Designing a minibinder for an AMP-binding enzyme domain

The target is an AMP-binding enzyme C-terminal domain-containing protein from a Desulfobacteraceae bacterium.

Target sequence: MKITGRLKDVIVRDGAEIYPTELEEVLYKLPEISEVQVFGFPHPERGQEIAAWIKVKEGAKLSLERVAEFAGEEMDKEIEPRYFKFVSEFPMTRSGKVQKFKLAEMAQKEYLEG

The starting binder has 71 residues in three helices: HFSEKEVREIMKAAWEMHREALRNEASAEAVEELIRELREIVSMLGDSKGKSFINSMINMLEEYLDDLADQ

Backbone model:
């Protein structure tokens, strides 16, 4: 039985509840992906918006256009991330936990302020 | 309940607190007090998009508190 996600991690966009882990599972079907983080951030018109930030495997080739195409093929429009980005590393605690709140703040600044 | 001006001031404080949290400079006490204020704003709202927006801000601050506790 798959865990659909924690209540704290649910994203609510335009009233739809989106579970990041379900979207991450779809994106992991792309073999070039080493790690993906799907997360929500505050959005003035939608309540929250969704980004997927991706680490690509060493030596692999993957374009953001291919990622967006794949997501559109495999996900309903209602749950599809709006933004995709490649990153070299994720912010982490000393224990190695990814700090999604820092990703959300960075996305807020990158997509909505700039 | 907060006035419209107070809501704007709380929202500005919330953005500054997120920036302080990004720098690992936000105190747990200050974050907890701000979360209480944001939750009161949520209770005042009638629309789901406004609630979702502010709940997203609260969730970011709550994650920061969890990370502080997980030292």
């Amino acid at each position: 039985m798959k865990i659909t996600g924690r209540l704290k991690d649910v994203i609510v966009r335009d009233g739809a509840e989106i579970y990041p882990t379900e979207l991450e599972e779809v994106l992991y079907k792309l073999p070039e992906i080493s790690e993906v983080q799907v997360f929500g951030f505050p959005h003035p018109e939608r309540g929250q918006e969704i980004a997927a930030w991706i680490k690509v495997k060493e030596g692999a080739k993957l374009s953001l256009e291919r990622v967006a195409e794949f997501a559109g093929e495999e996900m309903d429009k209602e749950i599809e991330p709006r933004y995709f980005k490649f990153v070299s590393e994720f912010p982490m605690t000393r224990s190695g936990k990814v700090q999604k709140f820092k990703l959300a703040e960075m996305a807020q600044k990158e997509y909505l302020e700039g | 309940h907060f006035s419209e001006k107070e809501v704007r001031e709380i929202m500005k404080a919330a953005w500054e607190m997120h920036r302080e949290a990004l720098r690992n400079e936000a105190s747990a006490e200050a974050v907890e007090e701000l979360i209480r204020e944001l939750r009161e704003i949520v209770s005042m709202l009638g629309d789901s998009k406004g609630k979702s927006f502010i709940n997203s801000m609260i969730n970011m601050l709550e994650e920061y508190l969890d990370d502080l506790a997980d030292q």

The site includes a stretch of the target from Phe41 to Gln48, a helix bearing Phe101, Ala104 and Glu105, and a loop around Thr93 and Lys97. The binder faces it with its first and third helices. All structures and outcomes here are computed, from predicted models judged at the interface, and none is measured. Every mutation is in the binder, and each variant is compared with the parent, the best design up to that point.

What does Phe53→Ile do? In the third helix, Phe53 lies against the target's Pro42, His43, Pro44 and Gly47. The variant is less likely to bind, by the model, and cannot be placed reliably on the target. A shorter, branched side chain probably cannot cover this stretch as a flat ring does.

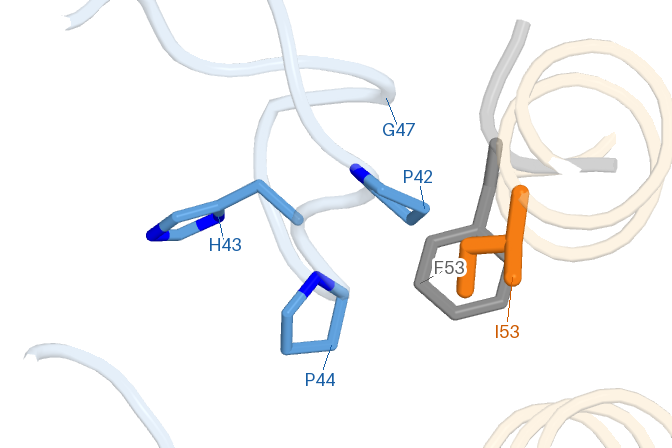
Phe53→Ile overlaid on the parent's pose near target Pro42, His43, Pro44 and Gly47, with the old side chain gray, the new one orange and target residues blue. Only one of the repeated predictions is pictured each time, with dashes for its possible hydrogen bonds; the description keeps to bonds found in a majority of the models.

How does His18→Ala/Ala21→Met/Met60→Glu fare? His18 grazes the target's Glu105, and Ala21 its Phe101 and Lys102, while Met60 nestles among its Pro42, Phe101, Ala104 and Glu105. This variant ranks worse, with no dependable binding geometry. A negative charge at 60, in a largely nonpolar patch beside the target's Glu105, is a plausible cause, though the other mutations may contribute.

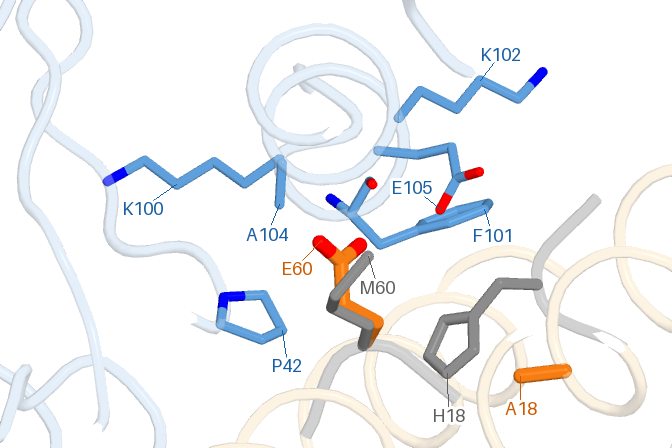
Met60→Glu and His18→Ala overlaid on the parent's pose, with target Pro42, Phe101, Ala104 and Glu105.

What about Phe53→Tyr, again at the ring that covers the target's Pro42, His43, Pro44 and Gly47? It is predicted to bind far better and becomes the parent. Tyrosine keeps the same partners while its neighbors adjust: binder Met11 reaches target Pro44, Lys49 trades contact with target Asp14 for Glu45, and Ser52 adds a hydrogen bond to target Gln48. Binder Arg19 also moves away from the like-charged target Lys109, and Leu22 leaves target Lys102. The hydroxyl has no evident bonding partner, so the gain may come from better seating overall.

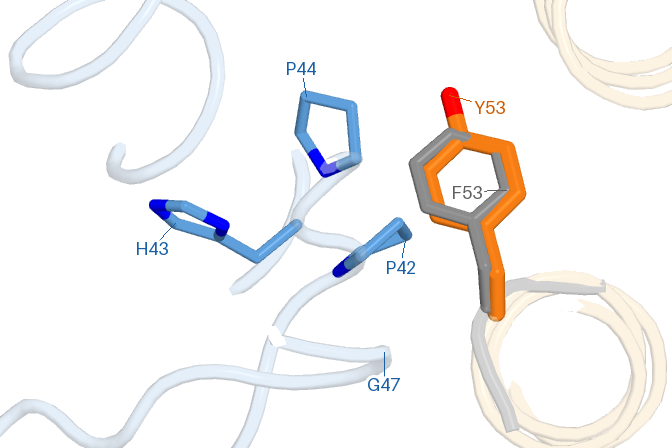
Phe53→Tyr beside target Pro42, His43, Pro44 and Gly47.

What follows from Met60→Phe, given that Met60 contacts the target's Pro42, Phe101, Ala104 and Glu105? The mutation is predicted to destabilize the complex greatly. The ring touches target Lys100, Phe101 and Ala104 but misses Pro42 and Glu105, and binder Ser52 loses its hydrogen bonds to target Gln48. A rigid ring seems to displace the helix where flexible methionine fits.

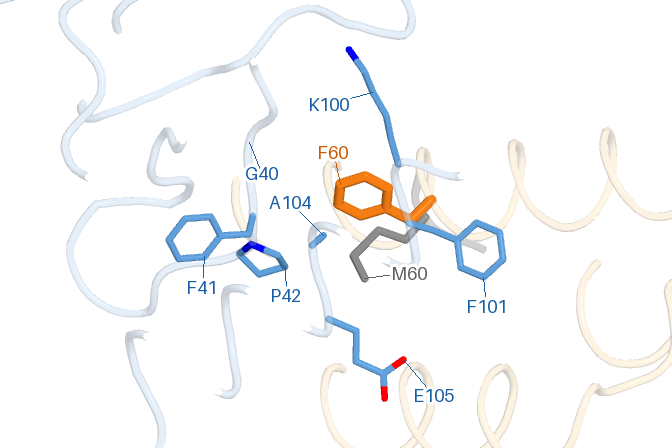
Met60→Phe among target Pro42, Lys100, Phe101, Ala104 and Glu105.

How does Lys49→Val/Ser52→Ala/Glu63→Asp compare? Lys49 rests against the target's Glu45 and Arg46. Ser52 touches its Val12 and Gly47 and hydrogen-bonds to its Gln48 and Val12 backbone. Glu63 lies along its Gln99 to Phe101, bonding to the backbone of Lys100 and Phe101. The variant is predicted to bind better, and all three mutations carry forward. Val49 keeps its neighbors, Ala52 keeps its packing and a backbone hydrogen bond to target Gln48, and Asp63 retains only target Phe101. Binder Ser56 gains contact with target Pro42, and Asp67 with Gln99 and Phe101, while Met60 leaves Phe101. Shorter side chains may let the helix settle closer despite the lost hydrogen bonds, but no single mutation can be credited.

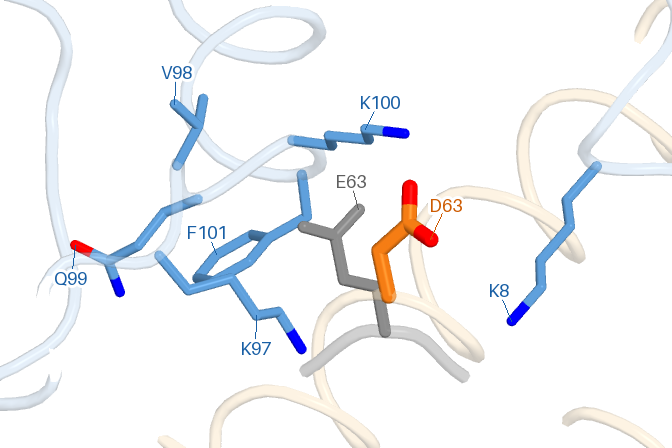
Glu63→Asp near target Gln99, Lys100 and Phe101.

What is the effect of Arg19→Gln, at a first-helix residue that forms a salt bridge with the target's Glu113? The variant ranks about level with the parent and is not kept. Gln19 only brushes target Glu105. The bridge apparently adds little, as is common for charge pairs exposed to water.

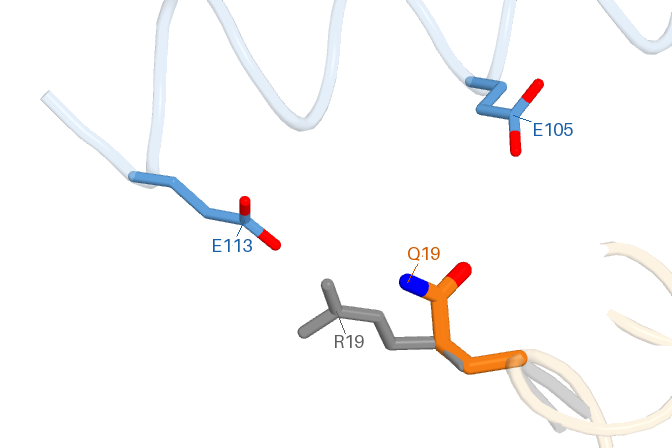
Arg19→Gln with target Glu105 and Glu113.

And Arg39→Pro, where the arginine sits in the second helix without lasting target contact? This is predicted to diminish binding sharply. Proline makes no lasting contact either, so the cause is probably within the binder. Lacking a backbone amide hydrogen, proline disrupts helices and could distort the bundle that supports the binding face.

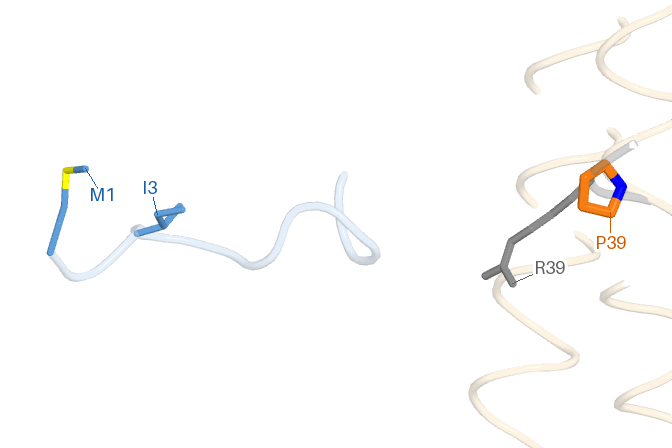
Arg39→Pro, with target Met1 and Ile3.

What comes of Glu62→Gln, at a third-helix residue that just skims the target's Lys8? Predicted binding is essentially unchanged, and the parent stays. Gln62 has no persistent partner, suggesting that the charge at this marginal position matters little.

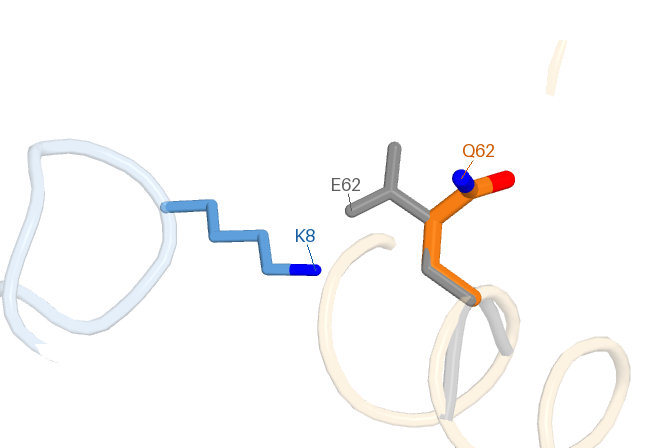
Glu62→Gln with target Lys8.

Where does Ala52→Val/Asp67→Glu rank? Ala52 sits against the target's Val12 and Gly47, its backbone bonded to target Gln48. Asp67 touches target Thr93, Gln99 and Phe101, with a hydrogen bond to Gln99 and a salt bridge to Lys97. The variant ranks worse. Val52 loses the backbone bond and Glu67 the salt bridge. Binder Trp15 also parts from target Pro42, Tyr53 from Gly47 and Asp66 from Lys8, although Met60 regains Phe101. Either enlarged side chain could be nudging the helix out of place.

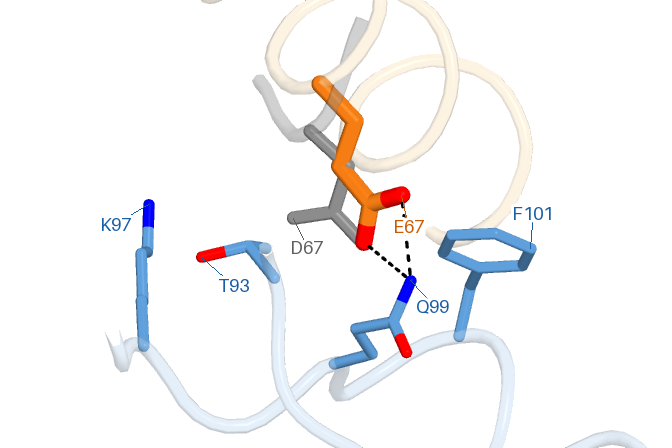
Asp67→Glu near target Thr93, Lys97, Gln99 and Phe101.

What happens with Trp15→Thr/Tyr53→Leu? Trp15 contacts the target's Pro42 and Gln108, and Tyr53 covers its Pro42, His43, Pro44 and Gly47. The variant is far less likely to bind, by the model, and has no trustworthy placement. Aromatic faces pair well with proline rings, and both aromatics at target Pro42 are gone. The isoleucine result suggests that position 53 contributes, while Trp15's share remains unknown.

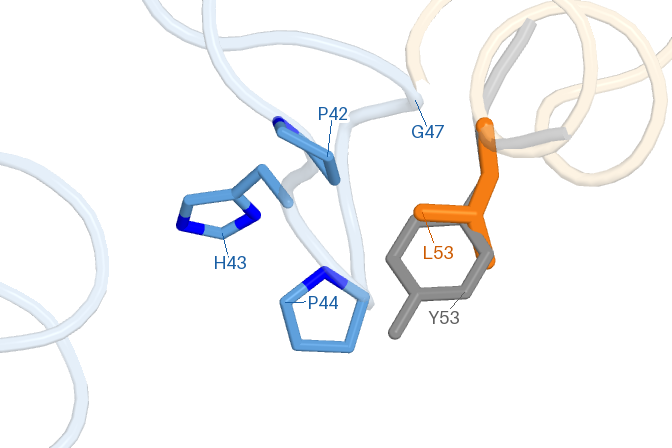
Tyr53→Leu with target Pro42, His43, Pro44 and Gly47.

How does the complex respond to Ser56→Asp/Asn59→Ile? Ser56 lies against the target's Pro42 and Gln48, while Asn59 touches its Lys8 and hydrogen-bonds to that residue's backbone. The pair is predicted to destabilize the complex severely. Asp56 keeps serine's neighbors and adds a hydrogen bond to the backbone of target Phe41, and binder Met60 regains target Phe101. Ile59 still touches target Lys8 but cannot bond to it. Burying a charge at 56 may cost more than the new bond repays, though position 59 could share the blame.

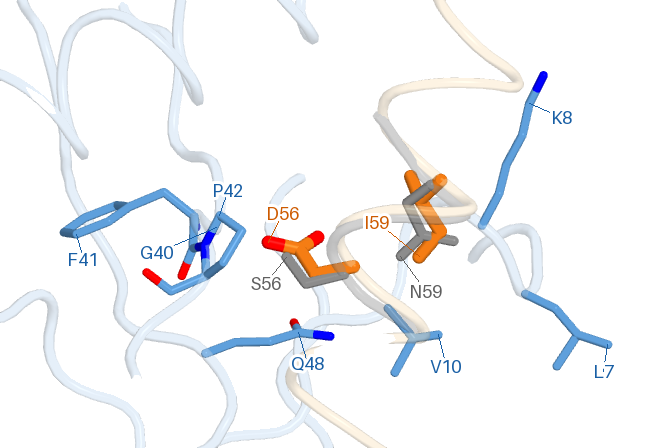
Ser56→Asp and Asn59→Ile near target Lys8, Phe41, Pro42 and Gln48.

What does Leu22→Val/Ser56→Ala/Asn59→Gln bring? Leu22 touches the target's Phe101, Ser56 its Pro42 and Gln48, and Asn59 bonds to its Lys8 backbone. The variant ranks much like the parent, which is retained. Each new side chain keeps its neighbors, though Gln59 lacks the hydrogen bond. Binder Met60 regains target Phe101, while Arg19 loses its salt bridge and Asp67 leaves target Thr93 and Phe101. These conservative swaps may each be minor, or their effects may cancel.

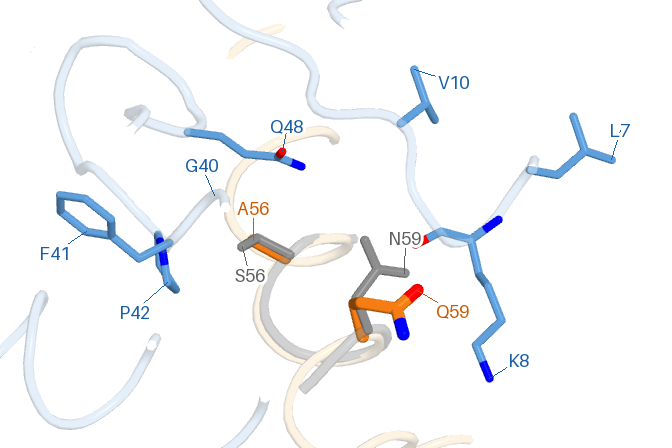
Ser56→Ala and Asn59→Gln near target Lys8, Pro42 and Gln48.

What of Ser56→Phe/Asn59→His/Asp67→Ala? Here Ser56 again meets the target's Pro42 and Gln48, Asn59 its Lys8, and Asp67 its Thr93, Lys97, Gln99 and Phe101. The variant is predicted to bind far worse. Phe56 extends its contacts to target Gly40 and Phe41, and binder Met60 regains target Phe101, but His59 and Ala67 hardly reach the target. A bulky ring at 56 may prop the helix away, although the lost polar bonds could also matter.

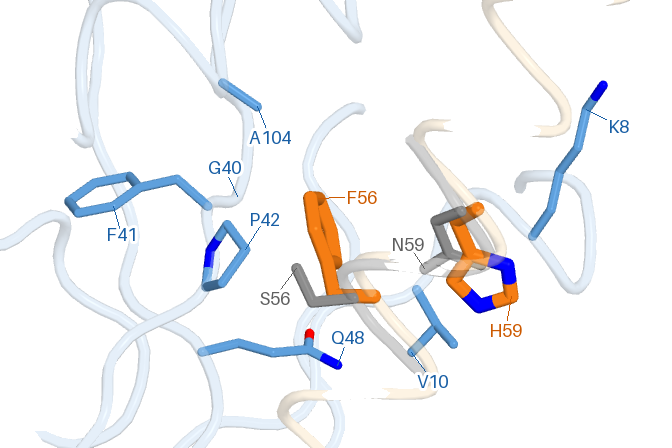
Ser56→Phe and Asn59→His near target Lys8, Gly40, Phe41, Pro42 and Gln48.

How does His18→Phe/Asn59→Gln turn out? His18 has no lasting target contact in this parent, and Asn59 bonds to the backbone of the target's Lys8. The pair is predicted to boost binding, and this variant becomes the parent. Phe18 makes no lasting contact either, and Gln59 only grazes target Lys8 and Asp9. Binder Asp67 leaves target Thr93 and Phe101, and Met60 regains Phe101, as it also did in lower-ranked variants. The contacts do not explain the gain. Phe18 might firm up the binder's own packing, but it is never tested alone.

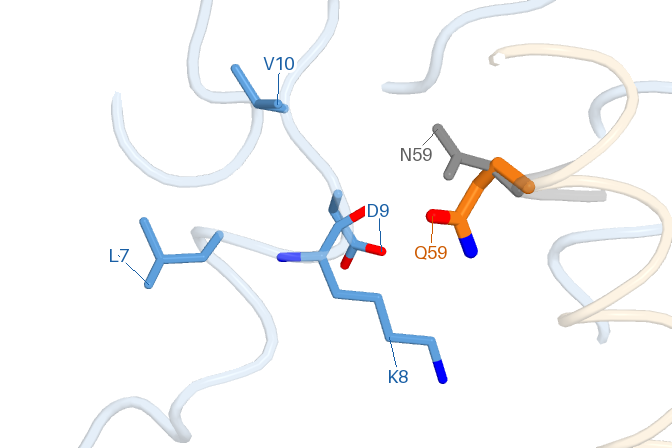
Asn59→Gln beside target Leu7, Lys8, Asp9 and Val10.

What results from Leu22→Val/Glu32→Arg/Ser56→Ala? Leu22 touches the target's Phe101 and Ser56 its Pro42 and Gln48, while Glu32, in the second helix, has no regular partner on the target. The variant ranks worse. Val22 and Ala56 keep their contacts and Arg32 makes none, but binder Arg8 loses a salt bridge to target Glu45, and Trp15 leaves target Pro42. Val22 and Ala56 appeared earlier in a neutral variant, so the charge reversal at 32 or the presence of Phe18 may account for the difference.

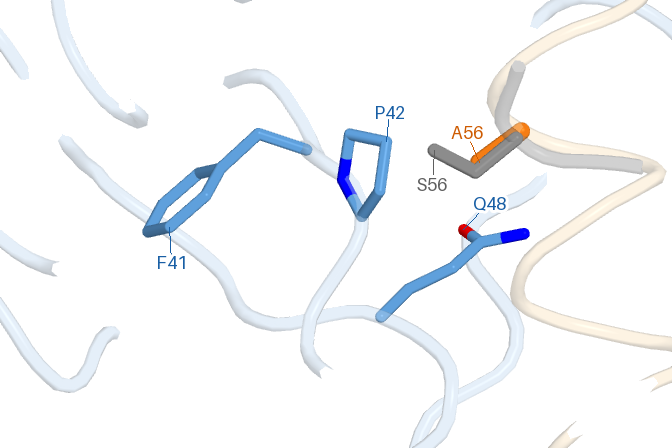
Ser56→Ala beside target Phe41, Pro42 and Gln48.

What does Ser43→Gly/Asp67→Ser do? Binder Ser43, in the second helix, makes no sustained target contact, and Asp67 now touches only the target's Gln99. Predicted binding stays about the same, so the parent remains. Gly43 also has no partner, while Ser67 hydrogen-bonds to target Gln99. Binder Gln59 gains bonds to the backbone of target Lys8 and Val10, and Asp63 to that of Lys100. These may merely replace bonds to water, or be offset by glycine loosening its helix.

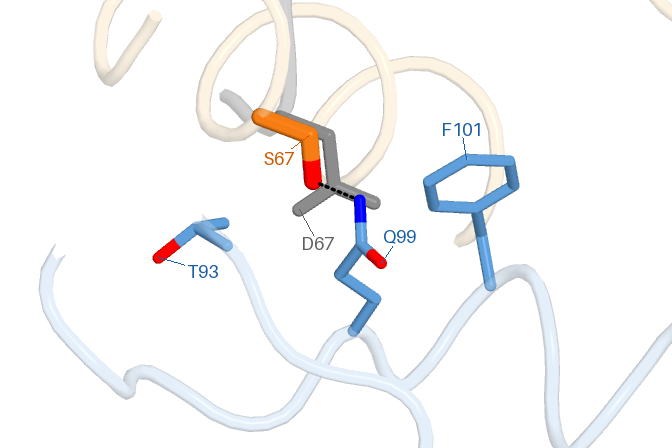
Asp67→Ser near target Thr93, Gln99 and Phe101.

The best design overall carries His18→Phe/Lys49→Val/Ser52→Ala/Tyr53 in place of Phe53, together with Asn59→Gln/Glu63→Asp. It ranks far better than the start, and its interface is predicted with confidence.

Final sequence: HFSEKEVREIMKAAWEMFREALRNEASAEAVEELIRELREIVSMLGDSVGKAYINSMIQMLEDYLDDLADQ

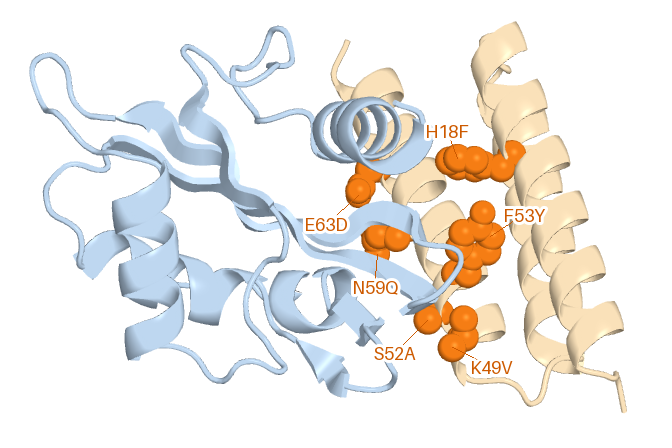
The final complex, with the target pale blue, the binder pale orange and side chains that differ from the start as orange spheres.

The predictions favor a binder that encloses the target's Pro42, as Trp15, Tyr53, Ser56, Met57 and Met60 do here. Position 53 has the clearest preference: an aromatic ring, with tyrosine well ahead of phenylalanine. At 60 they favor flexible, nonpolar methionine, reaching from target Pro42 to Phe101, which binder Leu22, Asp63 and Tyr64 also touch. Small, uncharged residues appear to suit 52 and 56, though that evidence comes from combined mutations.

Around this core, binder Arg8 pairs with target Glu45, and Asp70 hydrogen-bonds to target Thr93 and Ser95, but neither position is varied. The charges at binder positions 19 and 62 seem dispensable, and extra hydrogen bonds do not reliably improve the ranking. The predictions argue against aliphatic side chains at 53, phenylalanine at 60 and proline within the second helix, and more tentatively against bulk at 52 or 56 and negative charge at 56 or 60.